# Binder design against a bacterial HEPN domain-containing protein

Target sequence: MSVYEATPWLRQAESDLRVAEALRQVPRPMRPEDAGCHAAAMCAQTVEKAIKGYMIVNGSSPKMDHRPDKYIHALLNKGDPLLRHKEHHPHLSKLFDISTRRAVGDLLALTPGASGQRTDAVNTEYPWQAKGEWRENPVGSLAFLDSQVEYWIRLARRVKDGLHKLAIAAQRYDPD

Starting binder sequence: DGGGGVVVLKSHLPDVATLIRLQLARRAAGDTSITPLELARRYRAETKSDLTDFTLNQAARFLEDGSTEDLRRVLAEIEA

All structures and binding outcomes here are computed, not measured.

## Round 1: Val8Glu

Here's the takeaway for Val8Glu: predicted binding deteriorates. This binder loop residue keeps its backbone hydrogen bond with the target's Ala143. Elsewhere, binder Gln58 gains contact with target Asp106, while binder Phe54 loses target Val122. Valine favors an extended backbone, so it may support the pairing better. The starting design remains the parent, the best design so far.

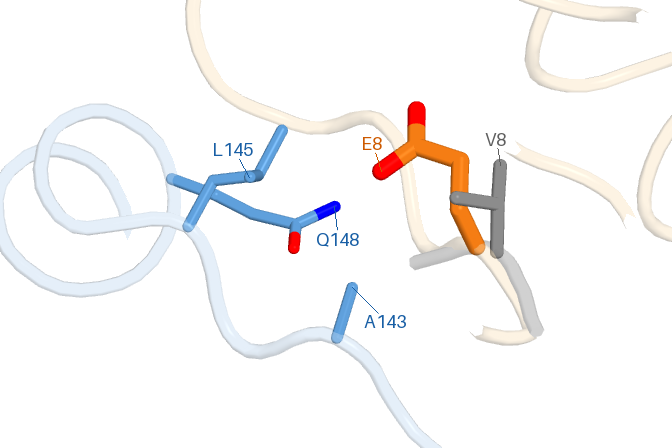
Val8Glu near target Ala143, Leu145 and Gln148, with the old side chain gray, the new one orange and target residues blue. Here and below, any dashes link polar atoms that lie close in one sampled model; a bond that most other predictions lack is treated as absent in the text.

## Round 2: Leu9Glu

In the Leu9Glu variant, the predicted bond with the target is about as strong as in the parent. Leucine in this loop rests against the target's Ser141, whereas glutamate only grazes Ser141 and Leu142. That packing seems to contribute little, and the parent stays.

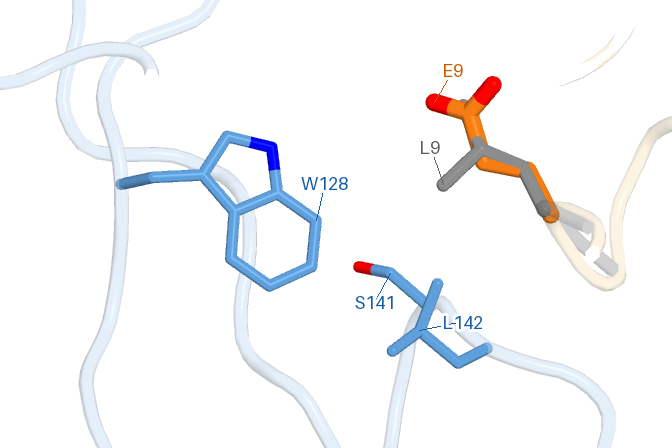
Leu9Glu near target Trp128, Ser141 and Leu142.

## Round 3: Asp65His

Once Asp65His is made, the modelled interaction is essentially preserved. Aspartate, on the binder's third helix, forms a salt bridge with the target's Arg102; histidine leans against that arginine instead. The charge pairing appears replaceable, but the change is not kept.

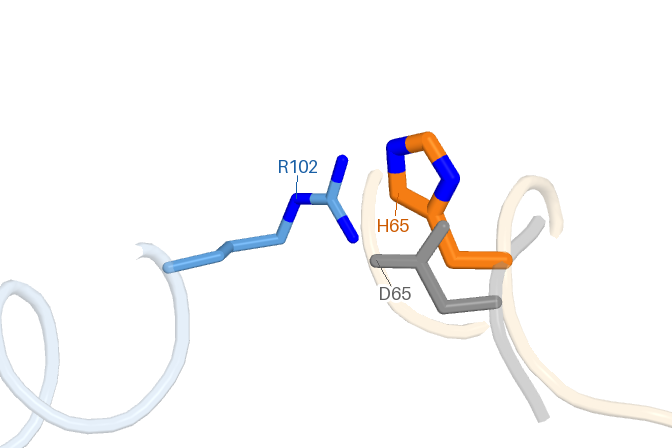
Asp65His beside target Arg102.

## Round 4: Lys10His

Lys10His, when placed in the parent, leaves predicted binding about where it was. Lysine, in the binder's first helix, lies along the target's loop from Gly140 to Ala143 and hydrogen-bonds to the backbone of Val139. Histidine retains only the packing on Ala143 and a backbone pairing with Ser141, which may be enough. The parent keeps lysine.

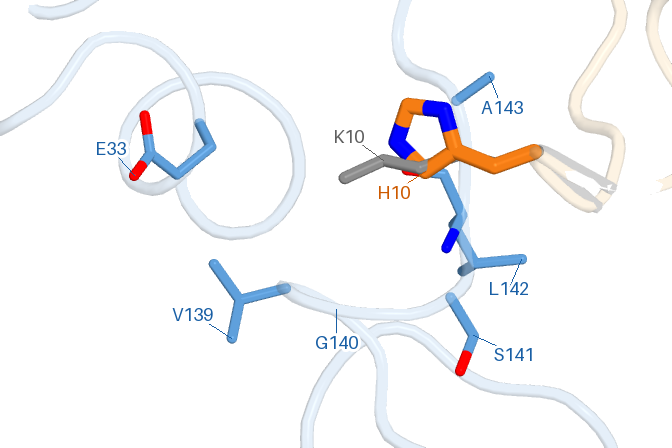
Lys10His with target Glu33 and the loop from Val139 to Ala143.

## Round 5: Gly5Val

For Gly5Val, the takeaway is that predicted binding holds steady. Glycine in the binder's opening loop merely brushes the target's Gln148, Tyr151 and Trp152, while valine settles against Ala103, Tyr151 and Trp152. The contacts don't explain why this brings no gain, and glycine stays.

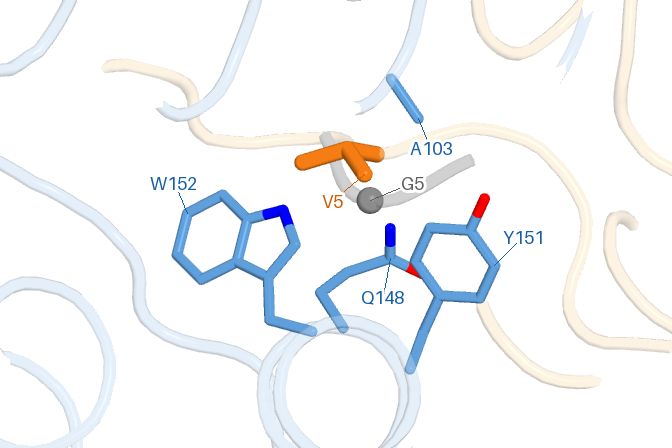
Gly5Val among target Ala103, Gln148, Tyr151 and Trp152.

## Round 6: Leu13Phe

In the Leu13Phe variant, the computed bond with the target is far weaker than in the parent. Leucine, in the first helix, sits against the target's Ala143, and phenylalanine reaches Leu145 as well. However, binder Lys10 loses contact with target Gly140, and binder Glu77 loses its hydrogen bond to the backbone of target Asp146. The rigid ring may be too bulky here, and it is dropped.

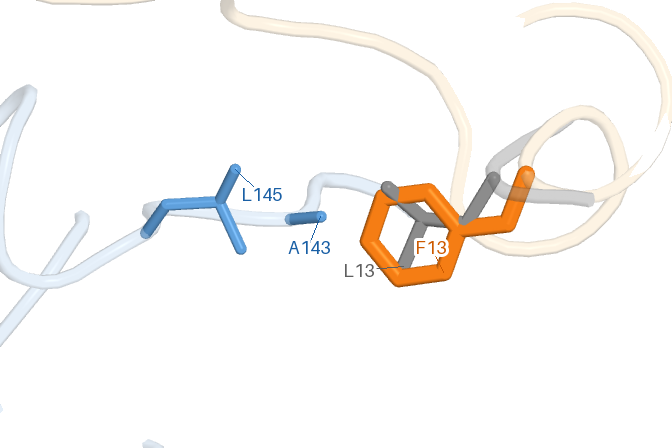
Leu13Phe beside target Ala143 and Leu145.

## Round 7: Val6Glu

Once Val6Glu is made, the predicted interaction is undermined. This loop position trades packing against the target's Gln148 for a backbone hydrogen bond to it. Such a bond needs no particular side chain and may not repay the loss of valine's nonpolar contact. Valine stays.

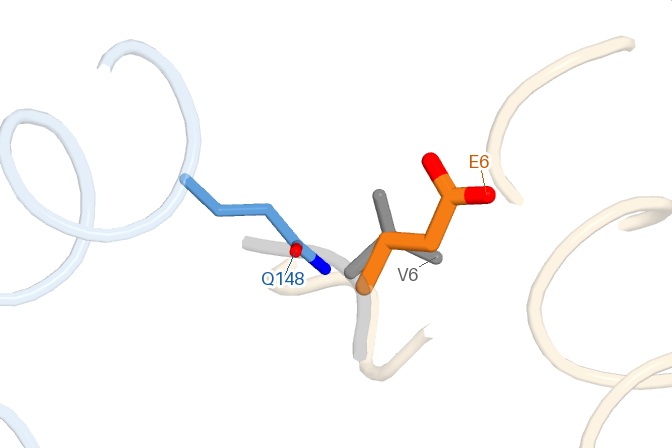
Val6Glu beside target Gln148.

## Round 8: His12Asp

His12Asp shifts predicted binding favorably. Neither residue, in the binder's first helix, makes a lasting contact with the target. Elsewhere, binder Glu77 no longer sits close to the like-charged target Asp146, but that also happens in round 1 without a net benefit. The contacts leave the gain unexplained, though aspartate often stabilizes the start of a helix. This variant becomes the parent.

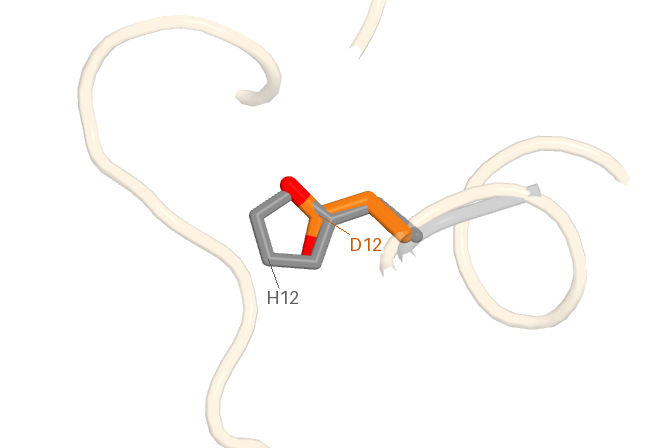
His12Asp, with no target residue close enough to be drawn.

## Round 9: Arg61Lys

Here's the takeaway for Arg61Lys: computed binding deteriorates. In the current parent, this third-helix arginine both rests against the target's Asp106 and forms a salt bridge with it. Lysine keeps only the bridge. Charge alone seems insufficient, perhaps because arginine's broad, flat tip fits more closely. Arginine stays.

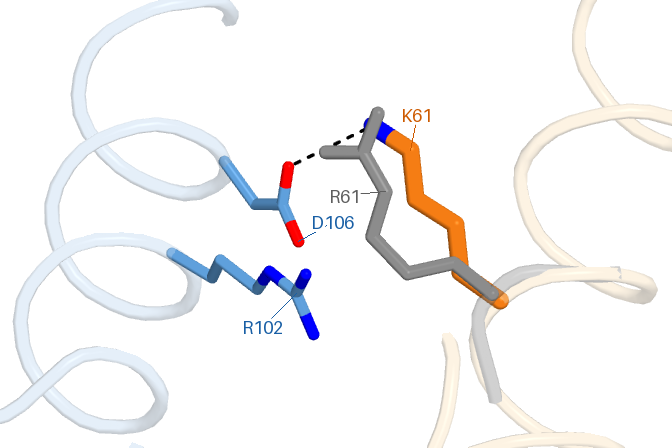
Arg61Lys near target Arg102 and Asp106.

## Round 10: Asp65Glu

In the Asp65Glu variant, the bond with the target is expected to be about as strong as in the parent. The longer acid maintains the salt bridge with the target's Arg102, and binder Asp1 gains one with target Arg154. As in round 3, position 65 looks tolerant. The parent is unchanged.

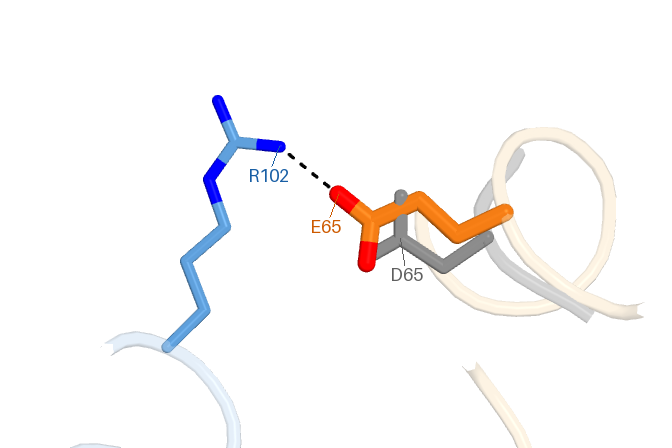
Asp65Glu beside target Arg102.

## Round 11: Lys10Leu

Once Lys10Leu is made, the modelled interaction is undermined. Leucine keeps the backbone pairing with the target's Ser141 but loses the bond to Val139 and the packing from Gly140 to Ala143. Histidine still touches Ala143, so losing that contact may be what matters. The change is discarded.

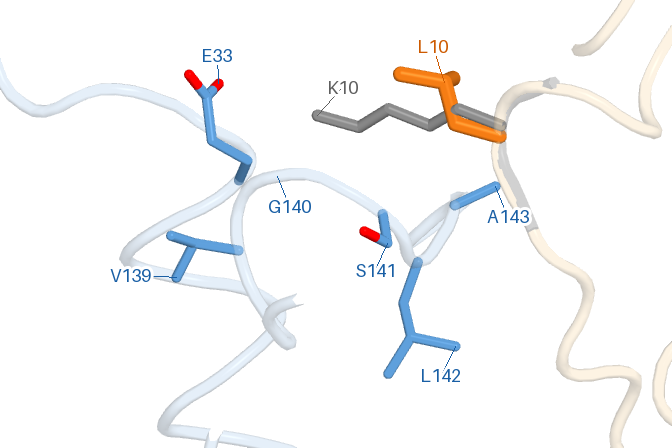
Lys10Leu with target Glu33 and the loop from Val139 to Ala143.

## Round 12: Leu13Tyr

Leu13Tyr, when placed in the parent, shifts predicted binding very unfavorably. Like phenylalanine, tyrosine adds the target's Leu145 to the contact with Ala143. Binder Phe54 gains target Leu142 and binder Glu64 forms a salt bridge with target Arg102, but binder Val7 loses target Leu110. An aromatic ring here probably disturbs how the binder sits, so leucine stays.

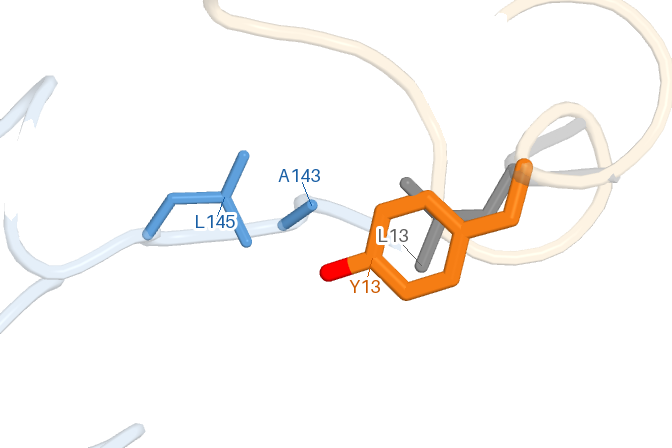
Leu13Tyr beside target Ala143 and Leu145.

## Round 13: Lys10Ser

The takeaway for Lys10Ser is that predicted binding deteriorates. Serine preserves the pairing with the target's Ser141 and hydrogen-bonds to the backbone of Leu142, but loses lysine's packing and its bond to Val139. It is probably too short to cover the target's loop, and is not kept.

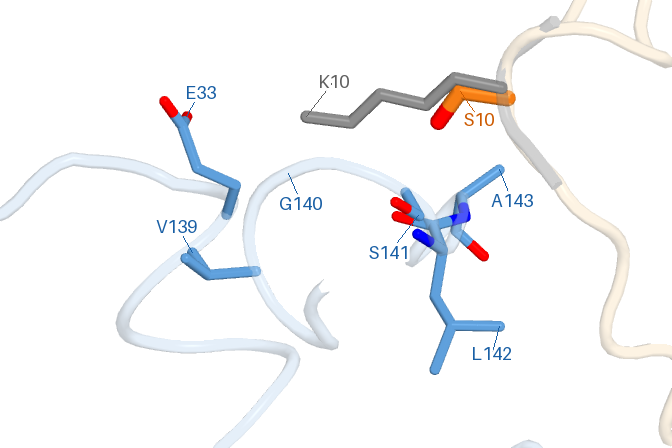
Lys10Ser with target Glu33 and the loop from Val139 to Ala143.

## Round 14: Val7Ala

In the Val7Ala variant, the predicted bond with the target roughly matches the parent's. Valine in this loop contacts the target's Leu110 and Trp152. Alanine gives up Leu110, keeps Trp152, and gains packing and a backbone hydrogen bond with Gln148. Elsewhere, binder Phe54 picks up target Leu142, while binder Arg73 loses target Ser147. The gains and losses may cancel, and the parent stays.

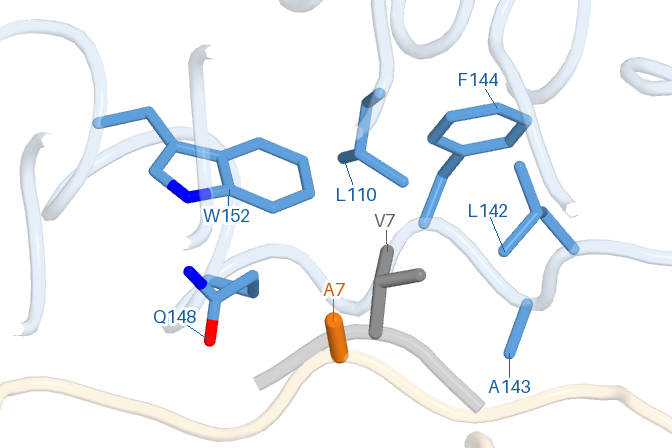
Val7Ala near target Leu110, Leu142, Phe144, Gln148 and Trp152.

## Round 15: Val7Leu

Once Val7Leu is made, the computed interaction is strengthened. Leucine keeps the target's Leu110 and Trp152 and also reaches Leu142 and Phe144. It likely fills a hydrophobic pocket that valine and alanine occupy only partly. Binder Asp1 also gains a salt bridge with target Arg154, while binder Arg73 loses target Ser147. This is the new parent, with Asp12 and Leu7.

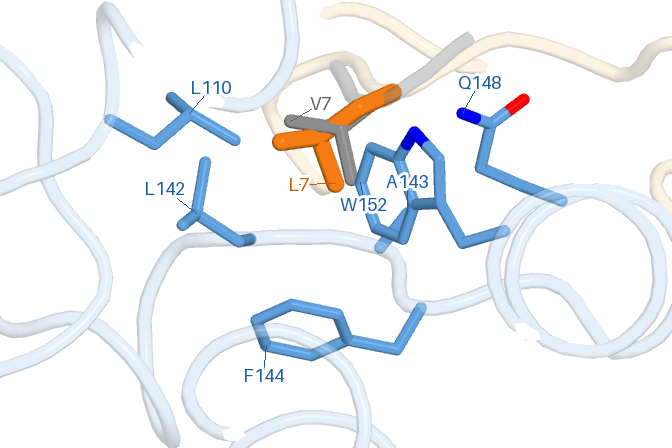
Val7Leu near target Leu110, Leu142, Phe144, Gln148 and Trp152.

## Round 16: Val8Trp

Val8Trp shifts predicted binding unfavorably. The backbone bond with the target's Ala143 survives, and tryptophan adds contact with Leu145. Since glutamate also fares worse, valine's compact, branched shape may matter more than extra contact. The change is dropped.

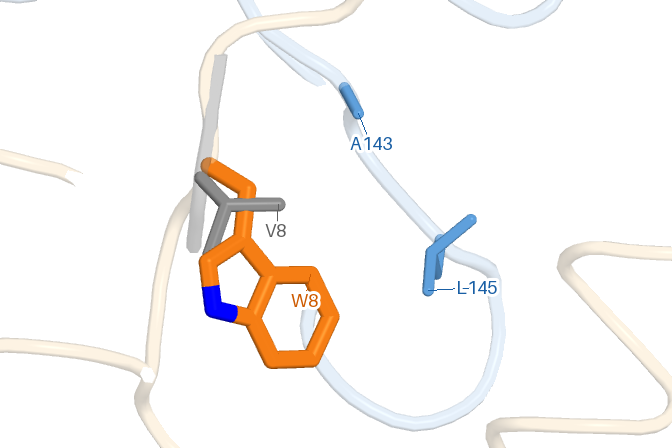
Val8Trp beside target Ala143 and Leu145.

## Round 17: Gly4Pro

Here's the takeaway for Gly4Pro: predicted binding improves. Glycine only skims the target's Tyr151, whereas proline lies against it. Proline pairs well with aromatic rings and may also stiffen this glycine-rich loop. The target's Arg154 swaps its salt bridge with binder Asp1 for a hydrogen bond to the backbone of binder Gly2. Binder Arg73 regains target Ser147, although binder Glu77 again nears target Asp146. Pro4 joins the parent.

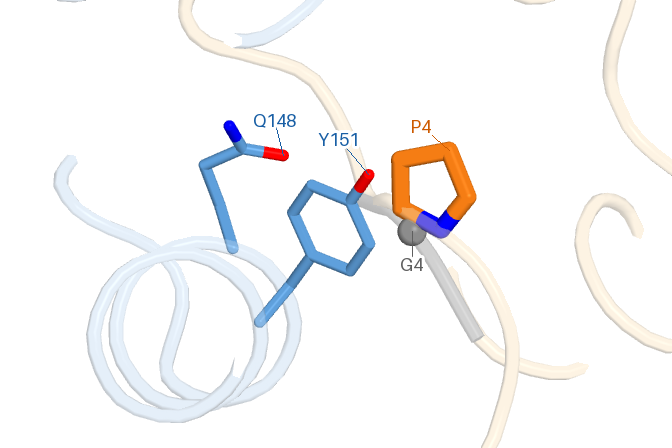
Gly4Pro near target Gln148 and Tyr151.

## Round 18: Lys10Ile

In the Lys10Ile variant, the modelled bond with the target is about as strong as in the parent. Isoleucine loses the target's Val139 and Gly140 but keeps the backbone pairing with Ser141 and packs along Ser141, Leu142 and Ala143. Covering Ala143 thus seems more important than carrying a charge. Lysine stays.

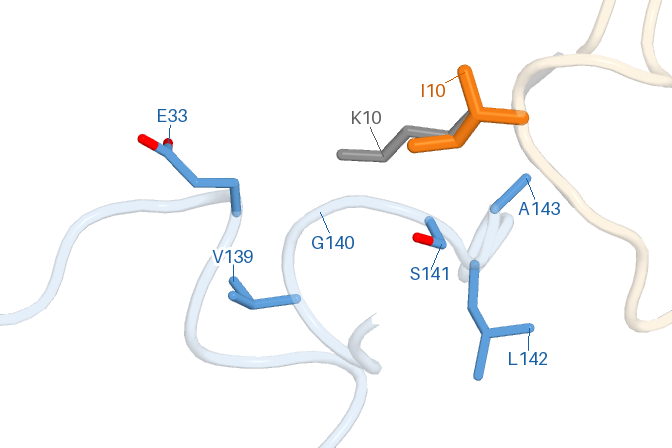
Lys10Ile with target Glu33 and the loop from Val139 to Ala143.

## What this target wants from a binder

The best design is Gly4Pro+Val7Leu+His12Asp. It is predicted to bind far better than the start, with a confidently modelled interface.

Final sequence: DGGPGVLVLKSDLPDVATLIRLQLARRAAGDTSITPLELARRYRAETKSDLTDFTLNQAARFLEDGSTEDLRRVLAEIEA

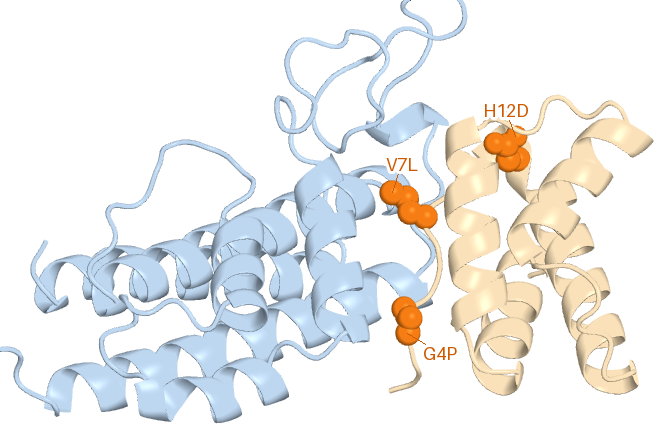
The final complex, with the target pale blue, the binder pale orange and the changed side chains as orange spheres.

The predictions favor a binder whose opening loop and first helix pair, backbone to backbone, with the target's Ala143 and Ser141. They favor leucine at binder position 7, filling the pocket of target Leu110, Leu142, Phe144 and Trp152, and proline at 4, against target Tyr151. Position 10 does best with a side chain that packs on target Ala143, as lysine, histidine and isoleucine do. Valine is preferred at 6 and 8, leucine at 13, and aspartate at 12, despite its lack of steady target contact.

On the binder's third helix, arginine is favored at 61, facing target Asp106. Binder Phe54, against target Leu110 and Val122, and binder Glu77, against target Leu145 to Ser147, also contribute contacts but are untested. Binder positions 5, 9 and 65 tolerate the changes tried.

Above all, the predictions argue against aromatic rings at binder position 13. They also disfavor glutamate at 6 or 8, tryptophan at 8, leucine or serine at 10, and lysine at 61.